Mutating an antibody against a Leptospira WGR domain protein

The target was a WGR domain protein from Leptospira, possibly just one domain of it: MKHYLTFQDDKSDKFWQIEVSENSFTVTYGKTGTSGQTQIKTFDDKEICLKEAKKLISEKLKKVM

The starting antibody Fv, with its heavy chain (HC) and light chain (LC) each numbered sequentially, was: VH: EVKLVESGGGLVKPGGSLKLSCAASGFTLRRSLVSWVRQTADKRLEWVASISVGGITYYSGSVKGRFTISRDIARNILYLQMSSLRSEDTAMYYCARTVYRYDALYYWGQGTLVTVSA VL: DVVVTQTPLSLPVSLGDQASISCRSSQSLVDWNGTQNLEWYLQKPGQSPKLLIYKASNRASGVPDRFSGSGSGTDFTLKISRVEAEDLGVYYCFQTLTVYNTFGGGTKLEIK

Predicted complex (target, then binder):
Amino acid sequence: MKHYLTFQDDKSDKFWQIEVSENSFTVTYGKTGTSGQTQIKTFDDKEICLKEAKKLISEKLKKVM
Amino acid sequence: EVKLVESGGGLVKPGGSLKLSCAASGFTLRRSLVSWVRQTADKRLEWVASISVGGITYYSGSVKGRFTISRDIARNILYLQMSSLRSEDTAMYYCARTVYRYDALYYWGQGTLVTVSA
Amino acid sequence: DVVVTQTPLSLPVSLGDQASISCRSSQSLVDWNGTQNLEWYLQKPGQSPKLLIYKASNRASGVPDRFSGSGSGTDFTLKISRVEAEDLGVYYCFQTLTVYNTFGGGTKLEIK
């Protein structure tokens, strides 16, 4: 599962991306057009990982800024 | 019950190669974020490389292009293939596992010593 | 690269003293989720490093409450309220803002 979101306002154009693989997901974020910063989160099982990833996606979609 | 045991260290000349192993027990590498961390004689610690659950590899700038992290899932062994070794690569090499509860390097091996000397 | 700088490099103390170790980062360690991506490790003589503090201020299991982490953004502190002999060793801060992790240079806690 992979989601790529962009966030734009008068002063910035930023991206946020999540990719889920098994019990781990990777978040990459930063200024659109750059490689950004990458973090990895690893969970005890893949159901917890997917649930947390879907929660973060939902939270990101609600936040415009 | 979680254990990490490094091996394969030794004396090697500059420009040489060495392959380190980390035998893991009490958990599966397939589901783990695992890393190599080294410590030089002056006690400085340096993160060297990591391999993710999905098999994606990450390297410090000091070793990128010379070292390869890999794993044998069936045997539950983490590897570090070191090439083009330099005197500054002399260190105690630890393998370490990130634990979800802390999101931090909680389990460490006892290390294996690599000495790069003419 | 994110650089973290520890001070002091050597910290001589008497047993029972308070000790304070500083870690300063070249950039904020606050991530997109509001997490402070800083850890503290202790390496006792002859041992591998051991996790003390994660996410800047949380003690790992079994770590005595005389250890406390604080700070945010770029400035972090580890305090030991009453130093005991078992606390001697080298303390490291460690940034995990990205997958490219960096240790501080270490602080040796030793008896005067």

All structures and binding effects here were predicted by evaluating computer-modelled interfaces, and none was measured.

The first mutant, with alanine in place of HC Tyr58, was predicted to bind worse than its parent, the starting design. In CDR-H2, the tyrosine had rested against Ile40 on a target strand. The mutant could not be placed reliably, but a methyl group probably covered this hydrophobic residue less well than a ring.

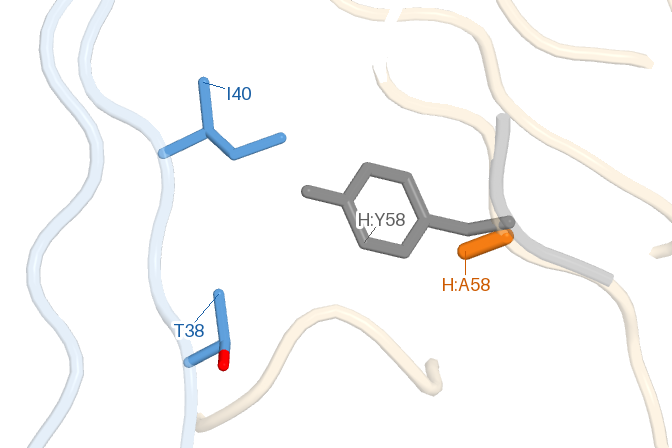
Alanine in place of HC Tyr58, overlaid on the parent's pose near target Thr38 and Ile40, with the old side chain gray, the new one orange and target residues blue. Throughout, dashed lines are the polar contacts of just the one model drawn; the text goes by what most predictions agree on, which may be fewer bonds.

Phenylalanine in place of LC Trp32 was predicted to impair binding. This CDR-L1 tryptophan had lain against target Trp16, Val27, Tyr29, Leu56 and Lys60 and hydrogen-bonded to Gln39. No dependable pose emerged, though phenylalanine's smaller ring and lack of a hydrogen-bond donor could both have mattered.

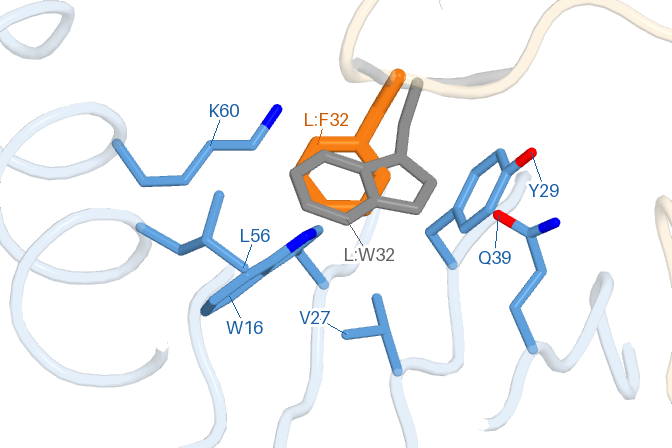
Phenylalanine in place of LC Trp32, with target Trp16, Val27, Tyr29, Gln39, Leu56 and Lys60.

Together, threonine in place of HC Ser52, phenylalanine in place of HC Tyr58 and threonine in place of HC Val99 were computed to be unfavorable. Ser52 had grazed target Ile40, Tyr58 had leaned on it, and Val99 had made no stable contact. With an uncertain pose and simultaneous changes, the loss could not be pinned on any one mutation.

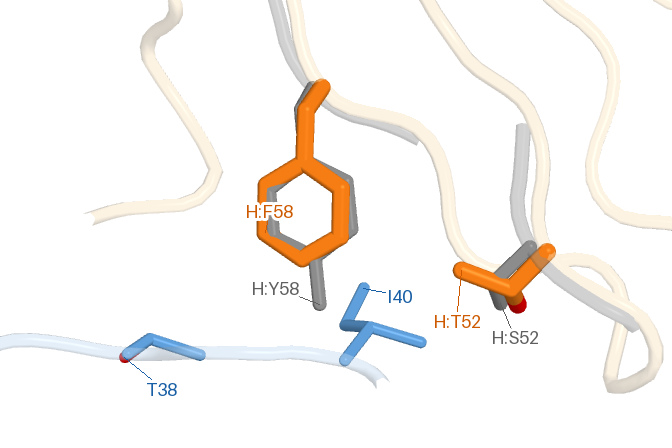
Phenylalanine in place of HC Tyr58 and threonine in place of HC Ser52, with target Thr38 and Ile40.

Lysine in place of HC Gly54 was predicted to improve binding. The CDR-H2 glycine had only brushed target Ser21, whereas lysine packed against it and formed a salt bridge with Glu19. A long, positive side chain apparently suited this acidic neighborhood. The mutant became the parent.

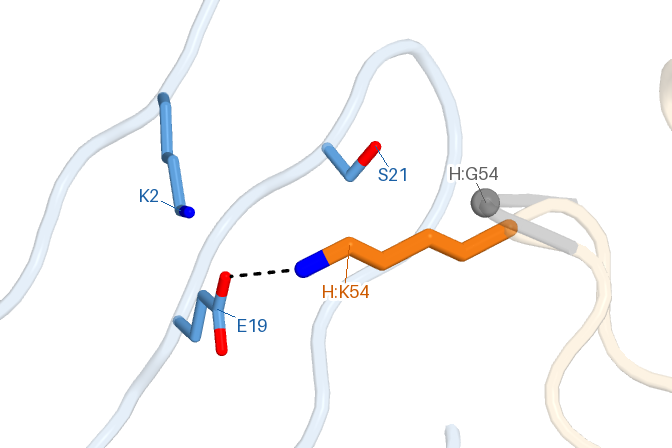
Lysine in place of HC Gly54, with target Lys2, Glu19 and Ser21.

With serine in place of HC Arg31, the antibody was predicted to bind worse. The CDR-H1 arginine had lain against target Asn23, hydrogen-bonded to it through its own backbone, and also bonded to the backbone of Asp44. Serine was presumably too short to span these target loops, although the mutant's placement was unresolved.

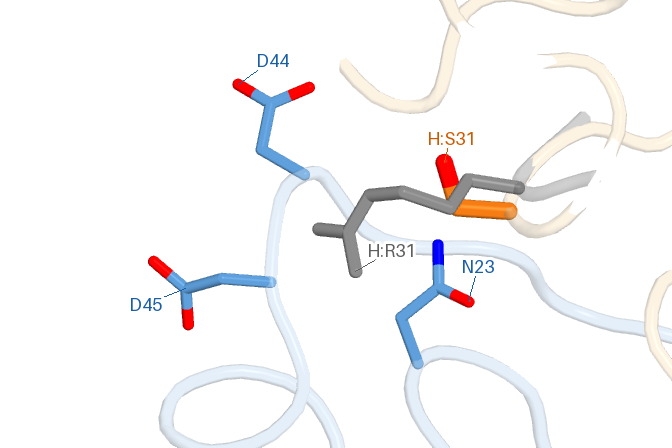
Serine in place of HC Arg31, with target Asn23, Asp44 and Asp45.

A mutant with proline in place of HC Arg30 and serine in place of HC Val53 was predicted to bind far worse. Arg30, salt-bridged to target Glu22 at the start, only skimmed it in this parent, while Val53 packed against Asn23 and Ser24. Proline may have distorted CDR-H1, or serine may have given up useful packing; no trustworthy pose was available to tell.

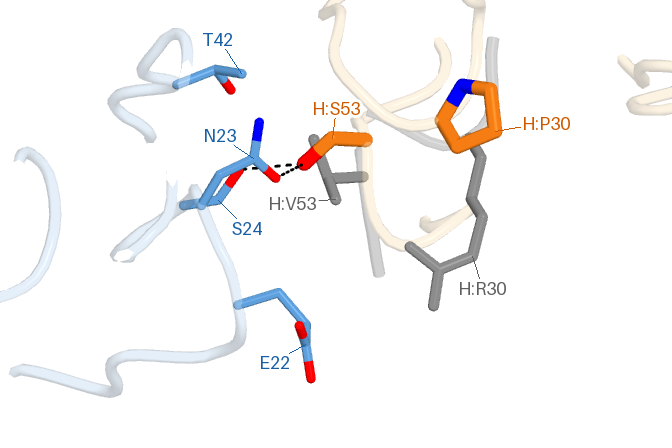
Serine in place of HC Val53 and proline in place of HC Arg30, with target Glu22, Asn23, Ser24 and Thr42.

Lysine in place of HC Arg31, combined with glutamate in place of HC Leu33, was computed to be strongly unfavorable, and the pose was uncertain. Lysine kept the charge but lacked the branched tip with which arginine could have held the target's Asp44 backbone. Glutamate put a charge where leucine had lightly touched target Ile40 and Thr42, possibly at a cost in shedding water. Either could have been responsible.

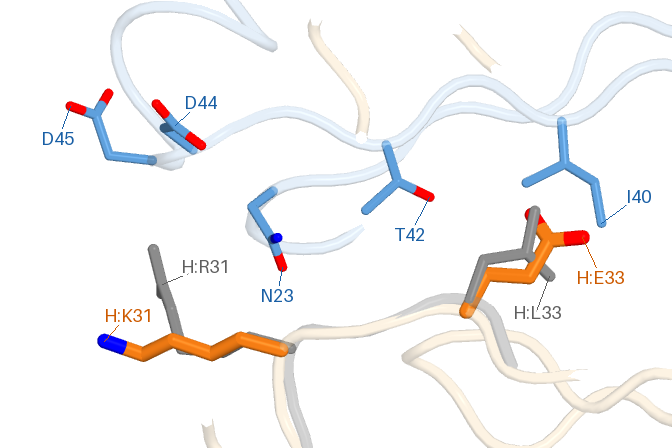
Lysine in place of HC Arg31 and glutamate in place of HC Leu33, overlaid on the parent's pose near target Asn23, Ile40, Thr42, Asp44 and Asp45.

On its own, asparagine in place of HC Ser52 was predicted to impair binding severely. Serine had made only glancing contact with target Ile40, and the mutant had no reliable pose, so contacts did not explain the size of the effect. A polar amide may have been a poor neighbor for isoleucine.

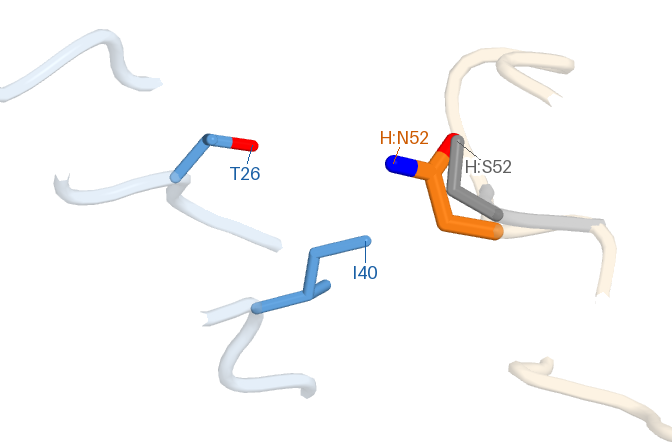
Asparagine in place of HC Ser52, overlaid on the parent's pose near target Thr26 and Ile40.

Histidine in place of HC Tyr58, threonine in place of HC Asp103 and isoleucine in place of LC Leu97 gave a mutant predicted to bind much worse. In the parent, Tyr58 covered target Ile40, Asp103 paired with Lys41, and the Leu97 backbone hydrogen-bonded to Gln39. Threonine could not have kept that salt bridge, but with the pose unsettled, each mutation's share remained unknown.

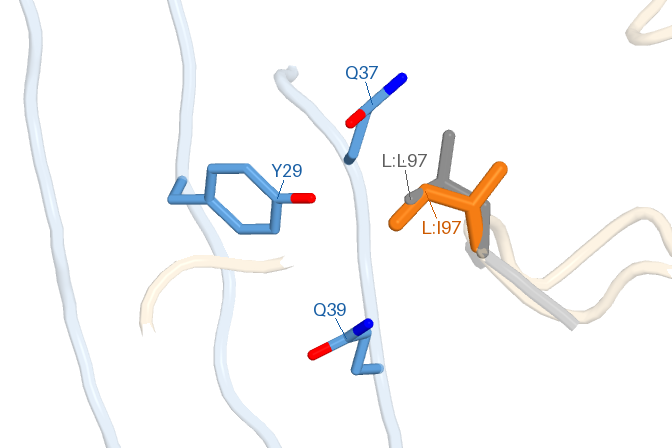
Isoleucine in place of LC Leu97, overlaid on the parent's pose near target Tyr29, Gln37 and Gln39.

Histidine in place of HC Leu33, with tyrosine in place of HC Ser52, was predicted to improve binding greatly. Tyrosine packed against target Ile40, which serine had scarcely reached, while histidine kept only a light touch on Thr42. The gain came even though HC Lys54 lost its salt bridge to target Glu19. Aromatic cover for Ile40 was a plausible reason, and fitted the poor showing of asparagine there, but neither mutation was tested alone. This mutant became the parent.

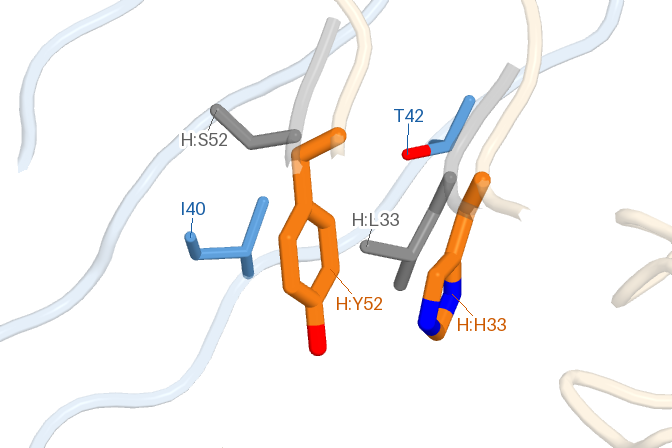
Tyrosine in place of HC Ser52 and histidine in place of HC Leu33, with target Ile40 and Thr42.

Histidine in place of LC Asp31 was computed to be unfavorable. Like aspartate, it touched and hydrogen-bonded to target Gln39, and it added contact with Tyr29, while HC Asp103 gained packing on target Lys41. However, neighboring LC Trp32 lost its own hydrogen bond to Gln39. The bulkier ring may have disturbed a useful arrangement around that glutamine.

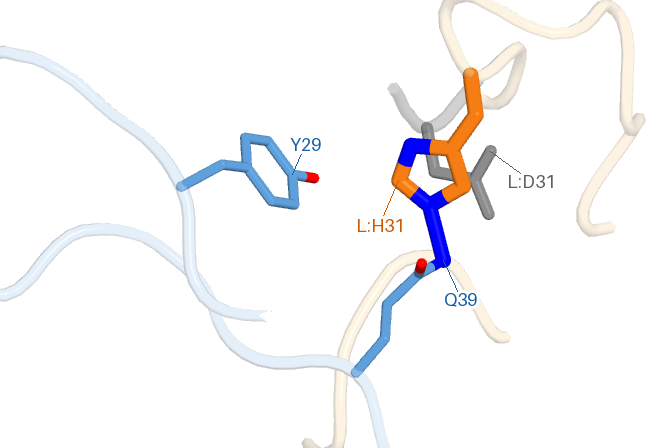
Histidine in place of LC Asp31, with target Tyr29 and Gln39.

A mutant carrying alanine in place of HC Thr28, valine in place of HC Thr98 and asparagine in place of LC Thr98 was predicted to bind better. Neither HC position made lasting target contact before or after. In CDR-L3, threonine's packing on target Gln37 gave way to faint contacts with Gln37, Thr38 and Gln39, and LC Val99 stopped packing on Gln39. These contacts did not explain the gain. All three mutations passed into the new parent.

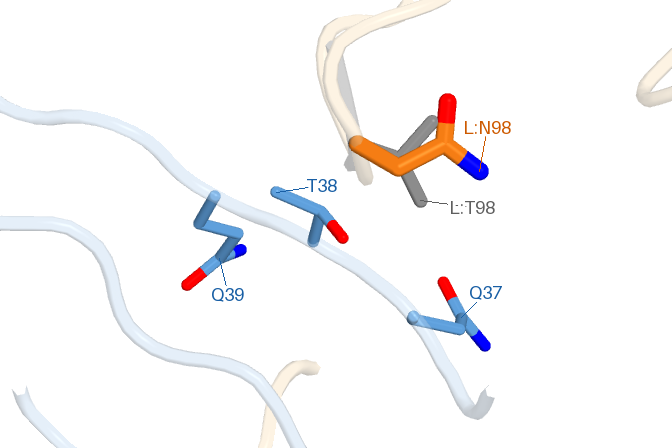
Asparagine in place of LC Thr98, with target Gln37, Thr38 and Gln39.

Serine in place of HC Arg31, this time with arginine in place of HC Leu105, was predicted to leave binding about the same, so the parent stayed. Serine kept the backbone bond to target Asn23 but lost the packing there and the bond to Asp44. Position 105 made no steady contact with either side chain. Among other shifts, HC Arg97 formed a salt bridge with target Asp44 and HC Tyr100 a backbone bond with Thr42, perhaps offsetting the loss predicted for serine earlier.

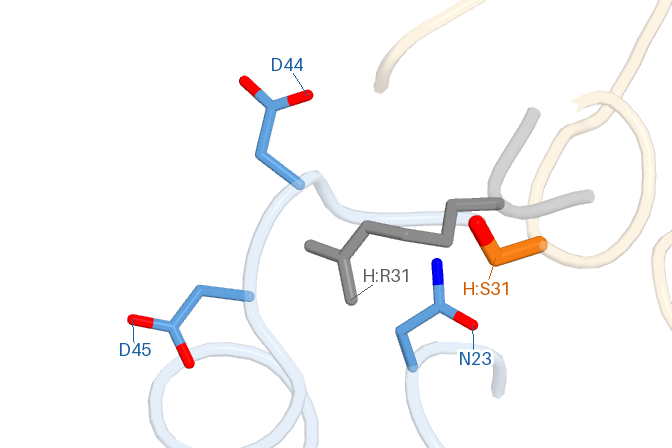
Serine in place of HC Arg31, with target Asn23, Asp44 and Asp45.

Arginine in place of HC Leu105 alone was computed to be roughly neutral and was not kept. This CDR-H3 residue again stayed off the target. The salt bridge from HC Arg97 to target Asp44 reappeared and HC Lys54 regained Glu19, but Lys54 and HC Val53 both lost packing. The comparison suggested that serine at HC 31 had cost little when Arg105 was present.

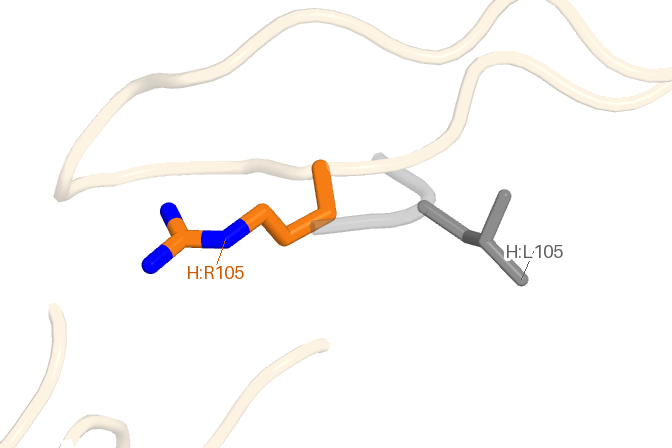
Arginine in place of HC Leu105, with the parent overlaid on the new pose and no target residue near enough to draw.

Leucine in place of HC Arg31, alongside serine in place of LC Asp31, was predicted to impair binding. Leucine preserved the contacts with target Asn23 but not the bond to Asp44, and HC Val53 slipped off Asn23. Serine only grazed target Tyr29 and Gln39, losing aspartate's hydrogen bond, although LC Asn37 gained one to Gln39. Either lost bond could have contributed, and the parent was retained.

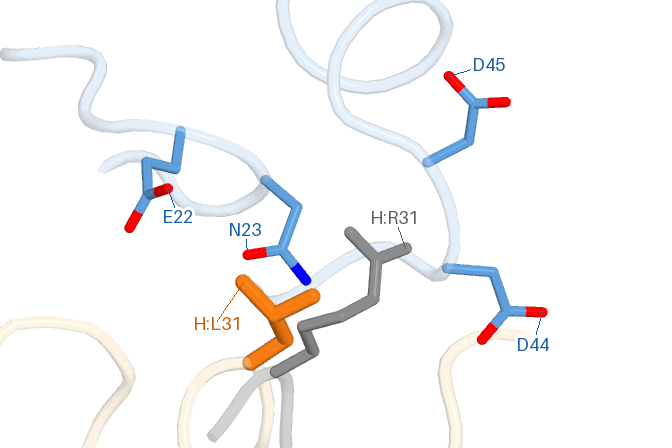
Leucine in place of HC Arg31, with target Glu22, Asn23, Asp44 and Asp45.

The best design carried HC Ala28, His33, Tyr52, Lys54 and Val98, plus LC Asn98. It was predicted to bind far better than the start, with moderate confidence in its modelled interface.

Its sequence was: VH: EVKLVESGGGLVKPGGSLKLSCAASGFALRRSHVSWVRQTADKRLEWVASIYVKGITYYSGSVKGRFTISRDIARNILYLQMSSLRSEDTAMYYCARVVYRYDALYYWGQGTLVTVSA VL: DVVVTQTPLSLPVSLGDQASISCRSSQSLVDWNGTQNLEWYLQKPGQSPKLLIYKASNRASGVPDRFSGSGSGTDFTLKISRVEAEDLGVYYCFQTLNVYNTFGGGTKLEIK

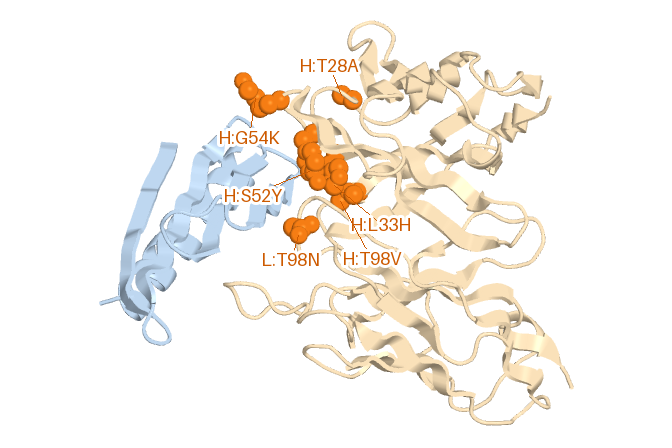
The whole final complex, with the target pale blue, the antibody pale orange and side chains that differ from the start as orange spheres.

The predictions favored large aromatics over the target's hydrophobic residues: tryptophan at LC 32 against Trp16, Val27, Tyr29 and Leu56, and tyrosines at HC 52 and 58 on Ile40. Target Gln39 was best served by hydrogen bonds from LC Asp31, Trp32 and the Leu97 backbone. HC Tyr100, against target Lys41, Phe43, Asp44 and Ile48, and LC Val99, along Thr38 and Ile40, also carried the interface but were never mutated.

Near the target's acidic residues, the predictions favored long, positive side chains. HC Arg30 and Lys54 both paired with target Glu22 in the final model, beside the packing of HC Val53, while HC Arg31 linked Asn23 and Asp44, though it was replaceable alongside HC Arg105. They argued against shrinking LC Trp32 or HC Tyr58, putting asparagine at HC 52, or disturbing the bonds around target Gln39. Proline at HC 30, glutamate at HC 33 and loss of HC Asp103 were suspect too, but only on the evidence of combined mutants.